Engineer: The target is an anti-sigma factor antagonist from Chlorobiales, possibly just one domain of it, and the binder is a 71-residue minibinder.

Target: MHVKEHEESGIVVLKLKGDLLGGDDYQTFKDTLKKYISEGKKDFVIDLRKVTYINSSGIGMLVSGMTTVTNAEGTFKLANVEQNIHNVFTITNLISIFDVYETLEDALNAE

Starting binder: MSREERGEEFKEDMVEAMPEGKLEELREQVDENPEEFRVAREDFREDYGVSLEDFIDEALELAEAKKRRRQ

The predicted pose of the binder on its target:
């Protein structure tokens, strides 16, 4: 998993690329969130447009991130859960636990 | 982190992050749509050593236990 970090209008955008399988990515993702939170930046959009596969451990990583941000009184939104994800059907059912937007622009414009 | 530790953290995170009632709704969806959750069941068994159904039931029990402790 690769992460590109960007800020847009006070919102941290994390663009994930590749497969989300948990493992070592778990700690990297959590550390990235905690870094921004320590800087006072607590509103996040996770852009999944370039994610190709997510397993249950990958969902667990995202849930851990959501808990971390919510505990800091921030916001955690997902964008671009695309049909390119190998197991999108399963992800759609499980990912419904998140605040999900069709596009990055929709997520950035939401309250 | 061990498989067991990841599974316990995931259950705690779901209980912490999900609105009340949402976890029960998900449990019902799994029962009502067994084919739609077939891949997820396989993933949970491989990744956490328990069925998706058992995993969610354990999270529901954890949520109930946390409610009782707040009193």
């Amino acid at each position: 998993m690769h992460v590109k970090e960007h800020e847009e209008s006070g919102i941290v955008v994390l663009k994930l690329k590749g497969d989300l399988l948990g493992g070592d990515d778990y700690q990297t993702f959590k550390d990235t969130l905690k870094k921004y939170i320590s800087e006072g930046k607590k509103d996040f959009v996770i852009d999944l447009r370039k994610v190709t596969y997510i397993n249950s451990s990958g969902i667990g990583m995202l849930v851990s991130g959501m808990t971390t941000v919510t505990n800091a009184e921030g916001t955690f939104k997902l964008a671009n859960v695309e049909q390119n994800i190998h197991n999108v059907f399963t992800i759609t059912n499980l990912i419904s636990i998140f605040d999900v937007y069709e596009t990055l622009e929709d997520a950035l414009n939401a309250e | 982190m061990s498989r067991e530790e990841r599974g316990e953290e995931f259950k705690e995170d779901m209980v912490e992050a999900m609105p009340e009632g949402k976890l029960e709704e998900l449990r019902e969806q799994v029962d009502e749509n067994p084919e739609e959750f077939r891949v997820a069941r396989e993933d949970f068994r491989e990744d956490y050593g328990v069925s998706l159904e058992d995993f969610i039931d354990e999270a529901l029990e954890l949520a109930e236990a946390k409610k009782r402790r707040r009193q």

Where do they meet?

Analyst: On a mostly helical target surface. Binder helix 1 lies against target I59, G60, V63 and T67, and helix 3 reaches target S56 and S57. All structures and binding effects here are computer predictions, not measurements.

Engineer: Each variant changes the template, our best binder so far. Give a verdict on F10→I with D43→T: tighter, looser, or same binding?

Analyst: Looser, by prediction, with no reliable pose. F10 in helix 1 covers target I59, G60 and V63, while D43 in helix 3 only grazes the target. Isoleucine may fill that nonpolar patch less well than a ring.

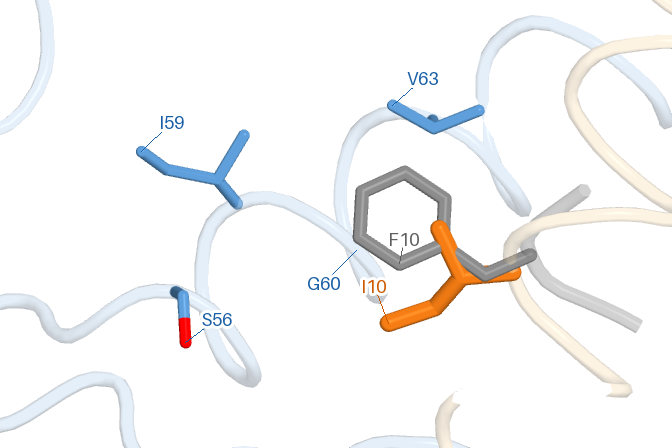
F10→I near target I59, G60 and V63, with the old side chain gray, the new orange and target residues blue. Dashes in these pictures mark polar contacts in a single prediction; the text goes by what most predictions agree on, which may be fewer bonds.

Engineer: Is the E16→Q, L26→F, D43→F, Y48→P variant predicted to bind more strongly?

Analyst: No, more weakly, and its placement is uncertain. Y48 hydrogen-bonds to the backbone of target S56. Proline cannot, and may distort helix 3, though any of the four changes could contribute.

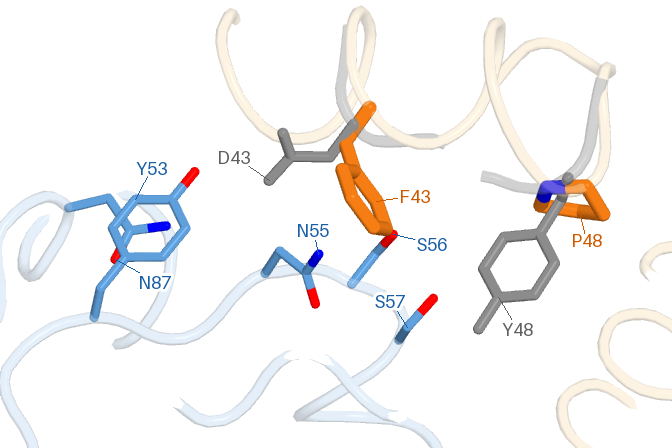
D43→F and Y48→P near target N55, S56 and S57, overlaid on the template's pose.

Engineer: Are L26→Q and Y48→K a help, a hindrance, or neither?

Analyst: A predicted hindrance, with no dependable pose. L26 in helix 2 skims target L94 and I97, and Y48 rests on target S56. Polar, flexible replacements probably pack less well.

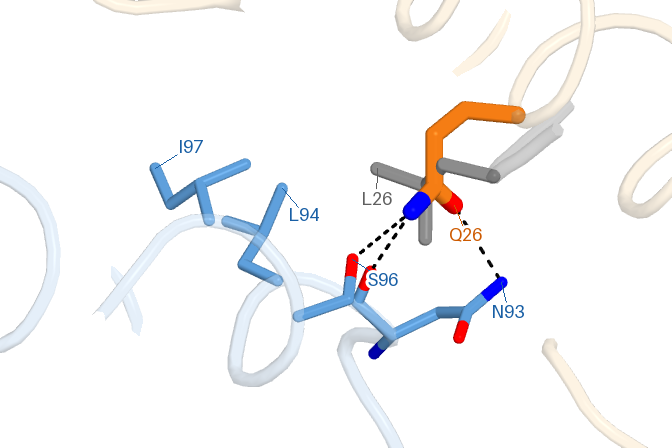
L26→Q near target N93, L94 and I97.

Engineer: Statement: M14→L with E16→Q would impair recognition of the target. True?

Analyst: Not true; predicted recognition improves, making this the template. In helix 1, L14 packs on target V63, which methionine only brushed. Q16 keeps target T67 and adds a hydrogen bond to target N71, as its amide can both donate and accept. The pose also shifts, so credit is unclear.

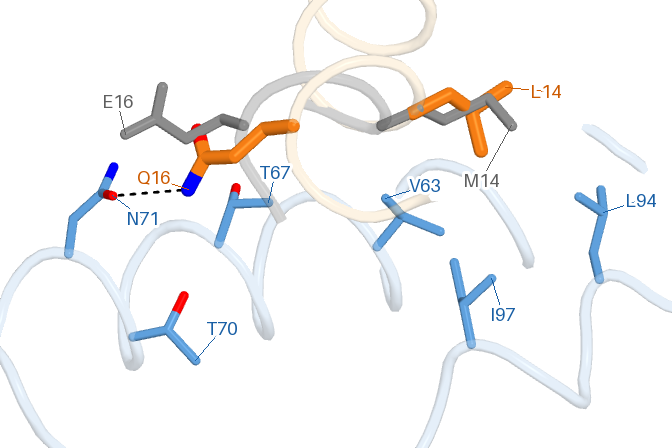
M14→L and E16→Q near target V63, T67 and N71.

Engineer: Your verdict on L14→F, D43→Q and D47→E?

Analyst: Looser in the model, which finds no convincing pose. L14 meets target V63, D43 meets target V88, and D47 hydrogen-bonds to target S56 and S57. All three replacements are larger and may crowd the interface.

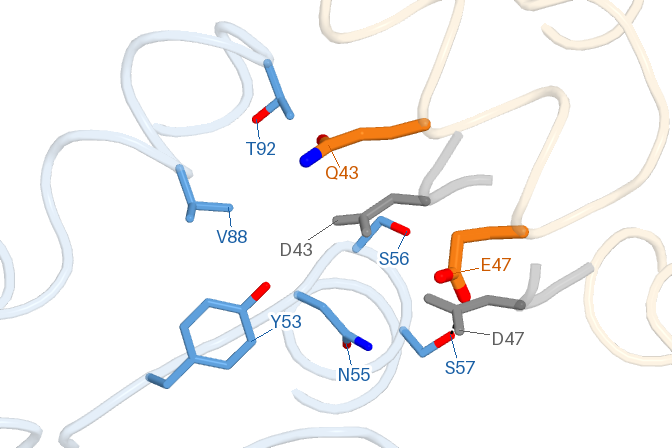
D43→Q and D47→E near target S56, S57 and V88.

Engineer: Is the D47→S, Y48→F variant predicted to bind more strongly?

Analyst: Yes, and it becomes the template. S47 keeps the hydrogen bond to target S56. F48 gives up tyrosine's hydrogen bond but now lies against both target serines, S56 and S57. A small polar group beside a ring seems to suit them.

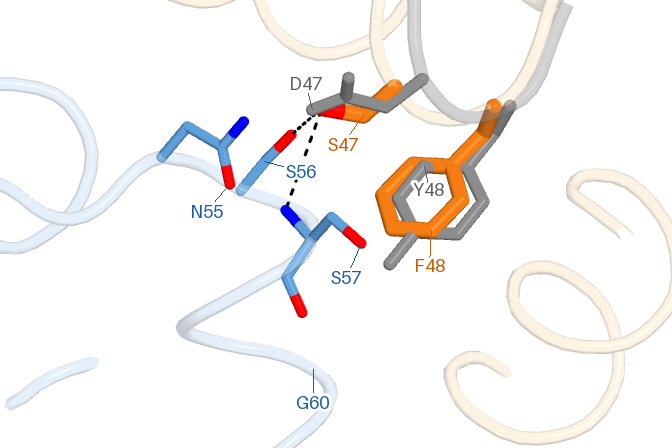
D47→S and Y48→F near target S56 and S57.

Engineer: Do R6→M, E9→D, V39→Y and A65→E help, hinder, or neither?

Analyst: They are predicted to help, and all carry forward. In helix 1, M6 gains packing on target Y26, though the shorter D9 loses its salt bridge to target K30. In helix 3, Y39 reaches where valine did not, hydrogen-bonding to target Y53 and touching target N87 and V88. E65 makes no steady contact. The new packing plausibly outweighs the loss.

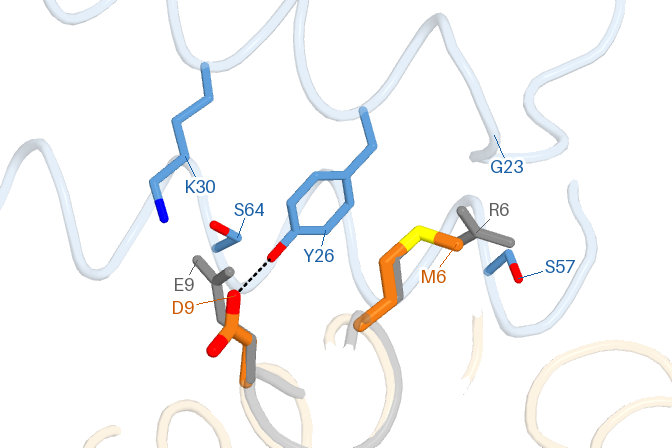
R6→M and E9→D near target Y26 and K30.

Engineer: Statement: Q16→E with Y39→L would impair recognition. True?

Analyst: True, severely, by prediction, leaving no trustworthy pose. Q16's bond to target N71 and Y39's to target Y53 are both at stake: glutamate lacks the amide donor, and leucine lacks the hydroxyl.

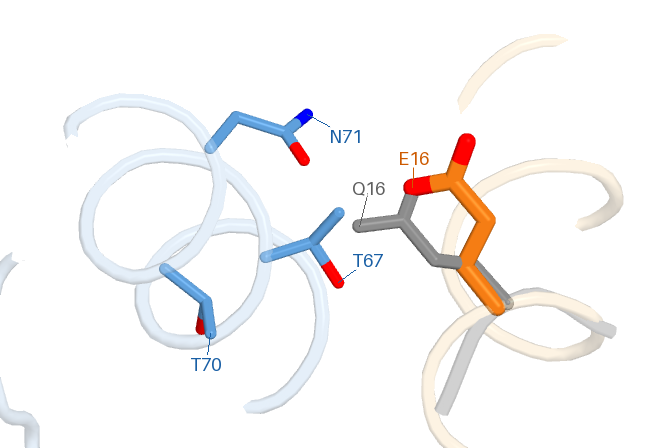
Q16→E near target T67, T70 and N71.

Engineer: E4→R with Q29→N: tighter, looser, or the same?

Analyst: About the same in the model, so the template stays. Neither position steadily touches the target, before or after.

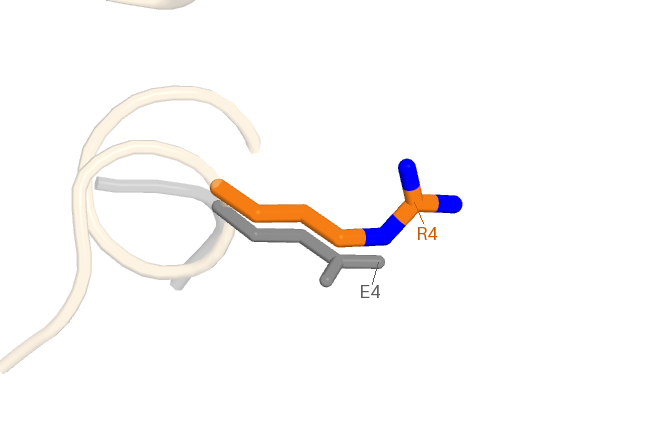
E4→R, with no target residue close enough to draw.

Engineer: Is the F10→G, L14→R variant predicted to bind more strongly?

Analyst: No, far more weakly, with no settled pose. Glycine removes the ring covering target I59, G60 and V63, and arginine brings charge near target V63, L94 and I97. Both likely spoil a nonpolar contact area.

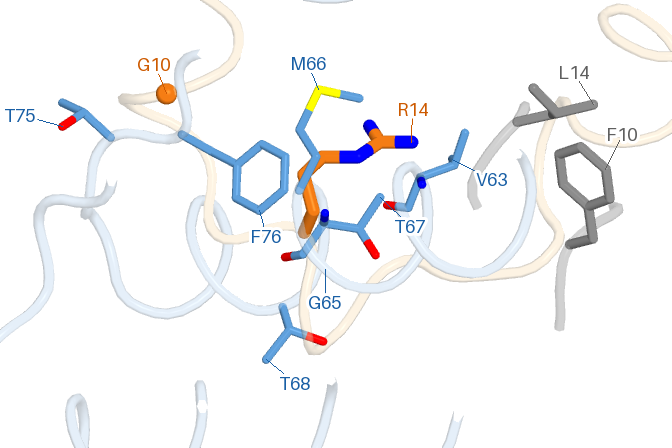
F10→G and L14→R near target V63, M66 and T67, overlaid on the template's pose.

Engineer: Are D9→F and F48→T a help, a hindrance, or neither?

Analyst: A large predicted hindrance. F9 finds no steady partner, and T48 only grazes target S56 and S57, apparently too small to replace the ring. F10 also loses target I59.

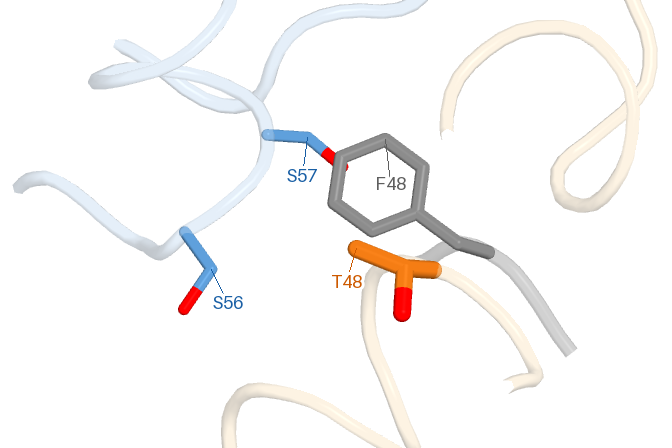
F48→T near target S56 and S57.

Engineer: Statement: F10→L, Q16→E, D43→Q and S47→E would impair recognition. True?

Analyst: True; predicted recognition falls sharply, and the pose is unreliable. D43 by now makes several hydrogen bonds with target S56, and S47 bonds to target S56 and S57. Longer side chains may not fit there, but F10's ring and Q16's amide go too.

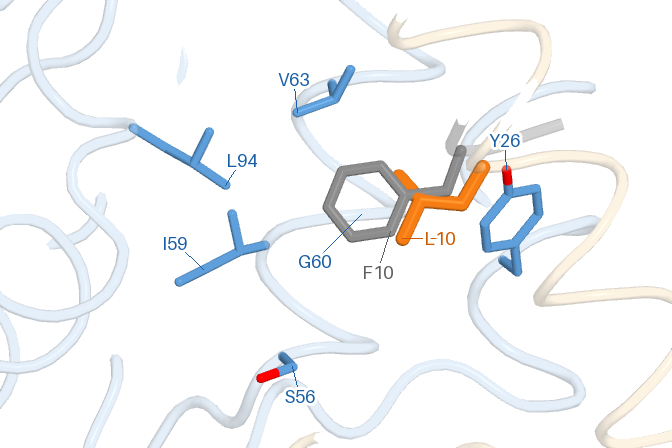
F10→L near target I59, G60 and V63.

Engineer: Give a verdict on D13→E with A40→G.

Analyst: Much looser, as modelled. In helix 1, D13 contacts target S64 and T67; E13 bonds to S64 but lets go of T67, as does Q16. G40 loses alanine's light touch on target V88, I91 and T92, and may destabilize helix 3.

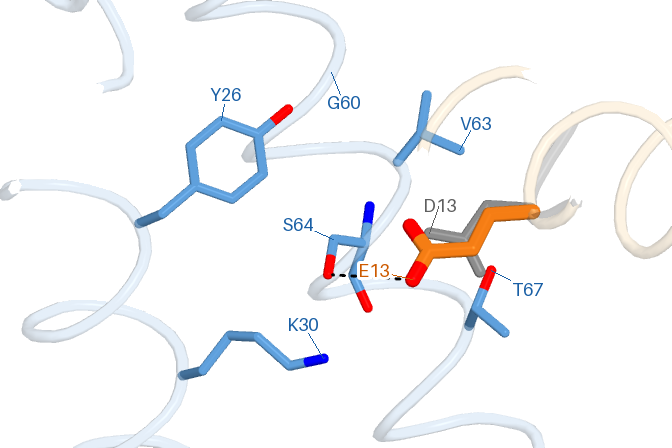
D13→E near target V63, S64 and T67.

Engineer: Is the M1→I, F10→T variant predicted to bind more strongly?

Analyst: No, more weakly. I1 keeps methionine's contact with target Y26, but T10 touches only target G60, losing I59 and V63. The missing ring is the likelier cause.

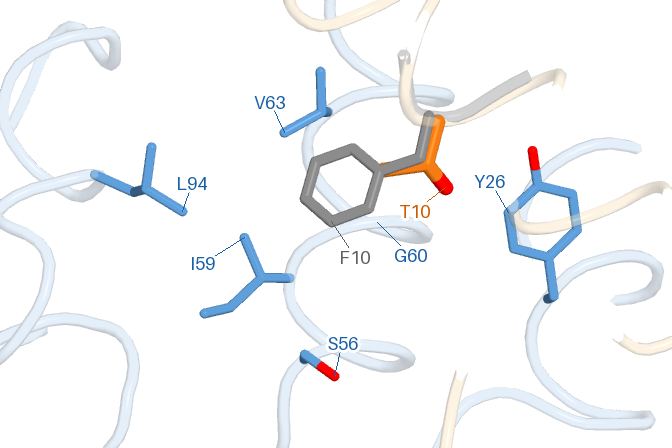
F10→T near target I59, G60 and V63.

Engineer: Do L26→E and F37→I help, hinder, or neither?

Analyst: They hinder greatly, by prediction. L26 and helix 3's F37 both pack on target T92. E26 moves to target N93, and I37 keeps only target I91. Uncovering T92 may unsettle the wider interface, since F10 and Y39 also lose contacts.

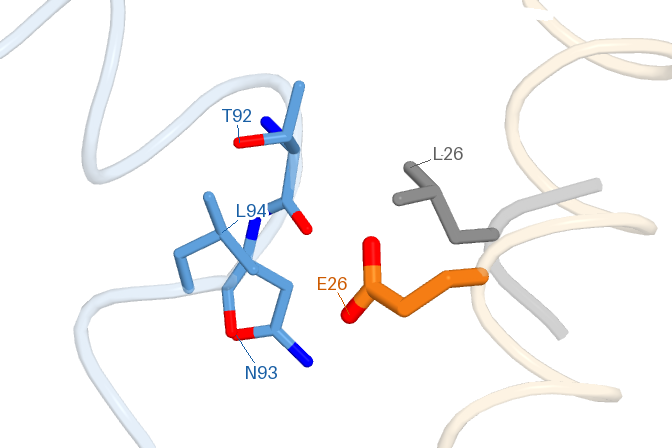
L26→E near target T92, N93 and L94.

Engineer: Statement: L14→A, E36→M and F44→R would impair recognition. True?

Analyst: True, heavily, in the prediction, with no credible pose. L14 and E36 only skim the target, but F44 in helix 3 rests on target S56. Replacing that ring with a charge could disrupt both the contact and the binder's own packing.

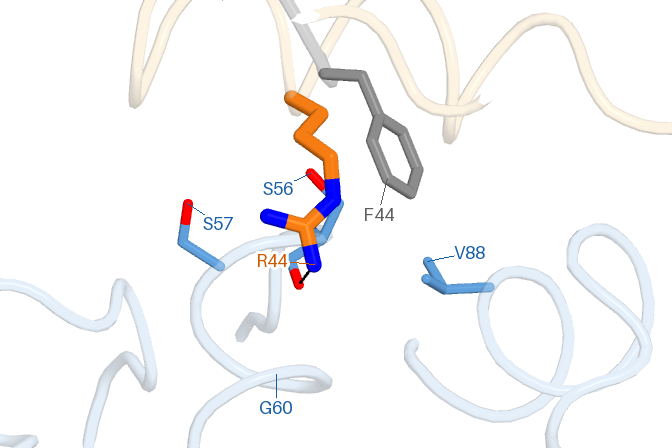
F44→R near target S56, S57 and G60.

Engineer: D13→A, K22→G and Q29→N: tighter, looser, or the same?

Analyst: Much tighter, by prediction, giving a new template. A13 loses the hydrogen bond to target T67 but packs on target V63, S64 and T67, while M1, M6 and D9 gain contacts at target Y26 or Q27. Helix 2's G22 and N29 make no steady contact. A small, uncharged residue may let helix 1 seat better, though that change is not isolated.

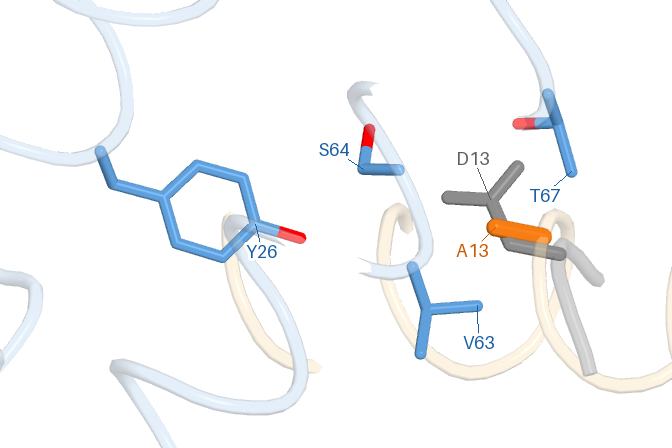
D13→A near target V63, S64 and T67.

Engineer: Is the E4→R, E20→D variant predicted to bind more strongly?

Analyst: No, it appears comparable, and is not kept. Neither position has a steady target partner, before or after.

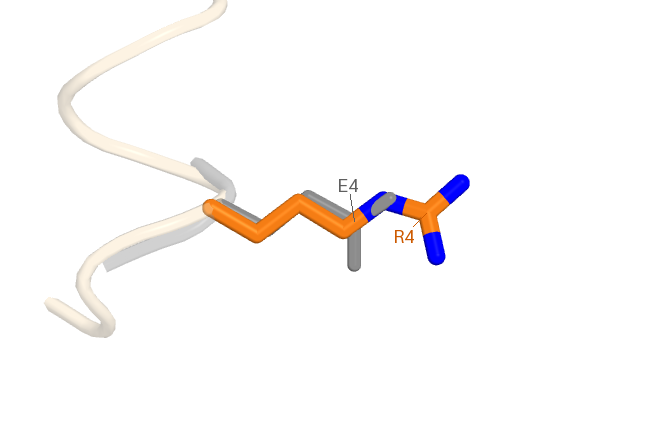
E4→R, with no target residue within drawing range.

Engineer: Are M1→A, D9→E, P19→I and F44→L a help, a hindrance, or neither?

Analyst: A large predicted hindrance, with no firm pose. M1 touches target Y26 and Q27, D9 now bonds to target Y26, S64 and K30, loop residue P19 grazes target I97, and F44 covers target S56. Shrinking M1 and F44 may cost packing, but the cause is unresolved.

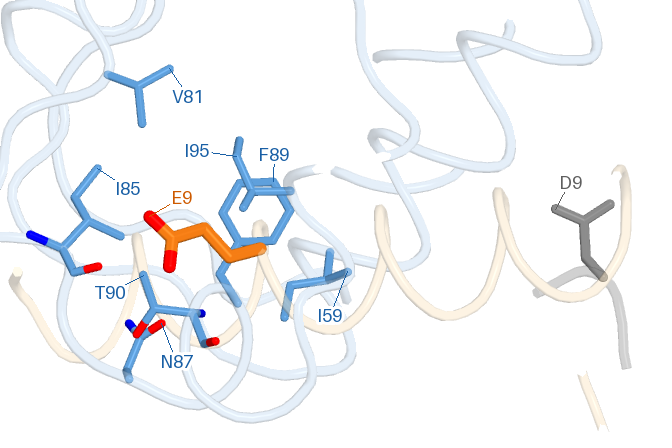
D9→E near target I59, N87 and F89, overlaid on the template's pose.

Engineer: Which design is best overall?

Analyst: The template from D13→A, K22→G and Q29→N, predicted to bind far better than the start, with a confidently modelled interface.

Final binder: MSREEMGEDFKEALVQAMPEGGLEELRENVDENPEEFRYAREDFRESFGVSLEDFIDEALELAEEKKRRRQ

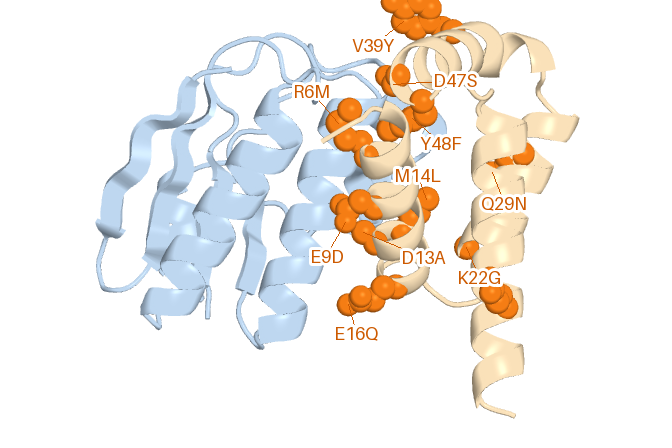
The final complex, target pale blue and binder pale orange, with changed side chains as orange spheres.

Engineer: What does this target want from a binder?

Analyst: On helix 1, the predictions favor a ring at 10 over target I59, G60 and V63, alanine at 13, and glutamine at 16 for target T67 and N71. Methionines at 1 and 6 pack on target Y26, and D9 pairs with target K30. On helix 3, they favor short polar residues at 43 and 47 and rings at 44 and 48, around target S56 and S57. Nonpolar L26 and F37 cover target T92.

They disfavor losing those rings, lengthening 13, 43 or 47, and placing charge at 14 or 26. Since the changes come in groups, each single preference remains an inference.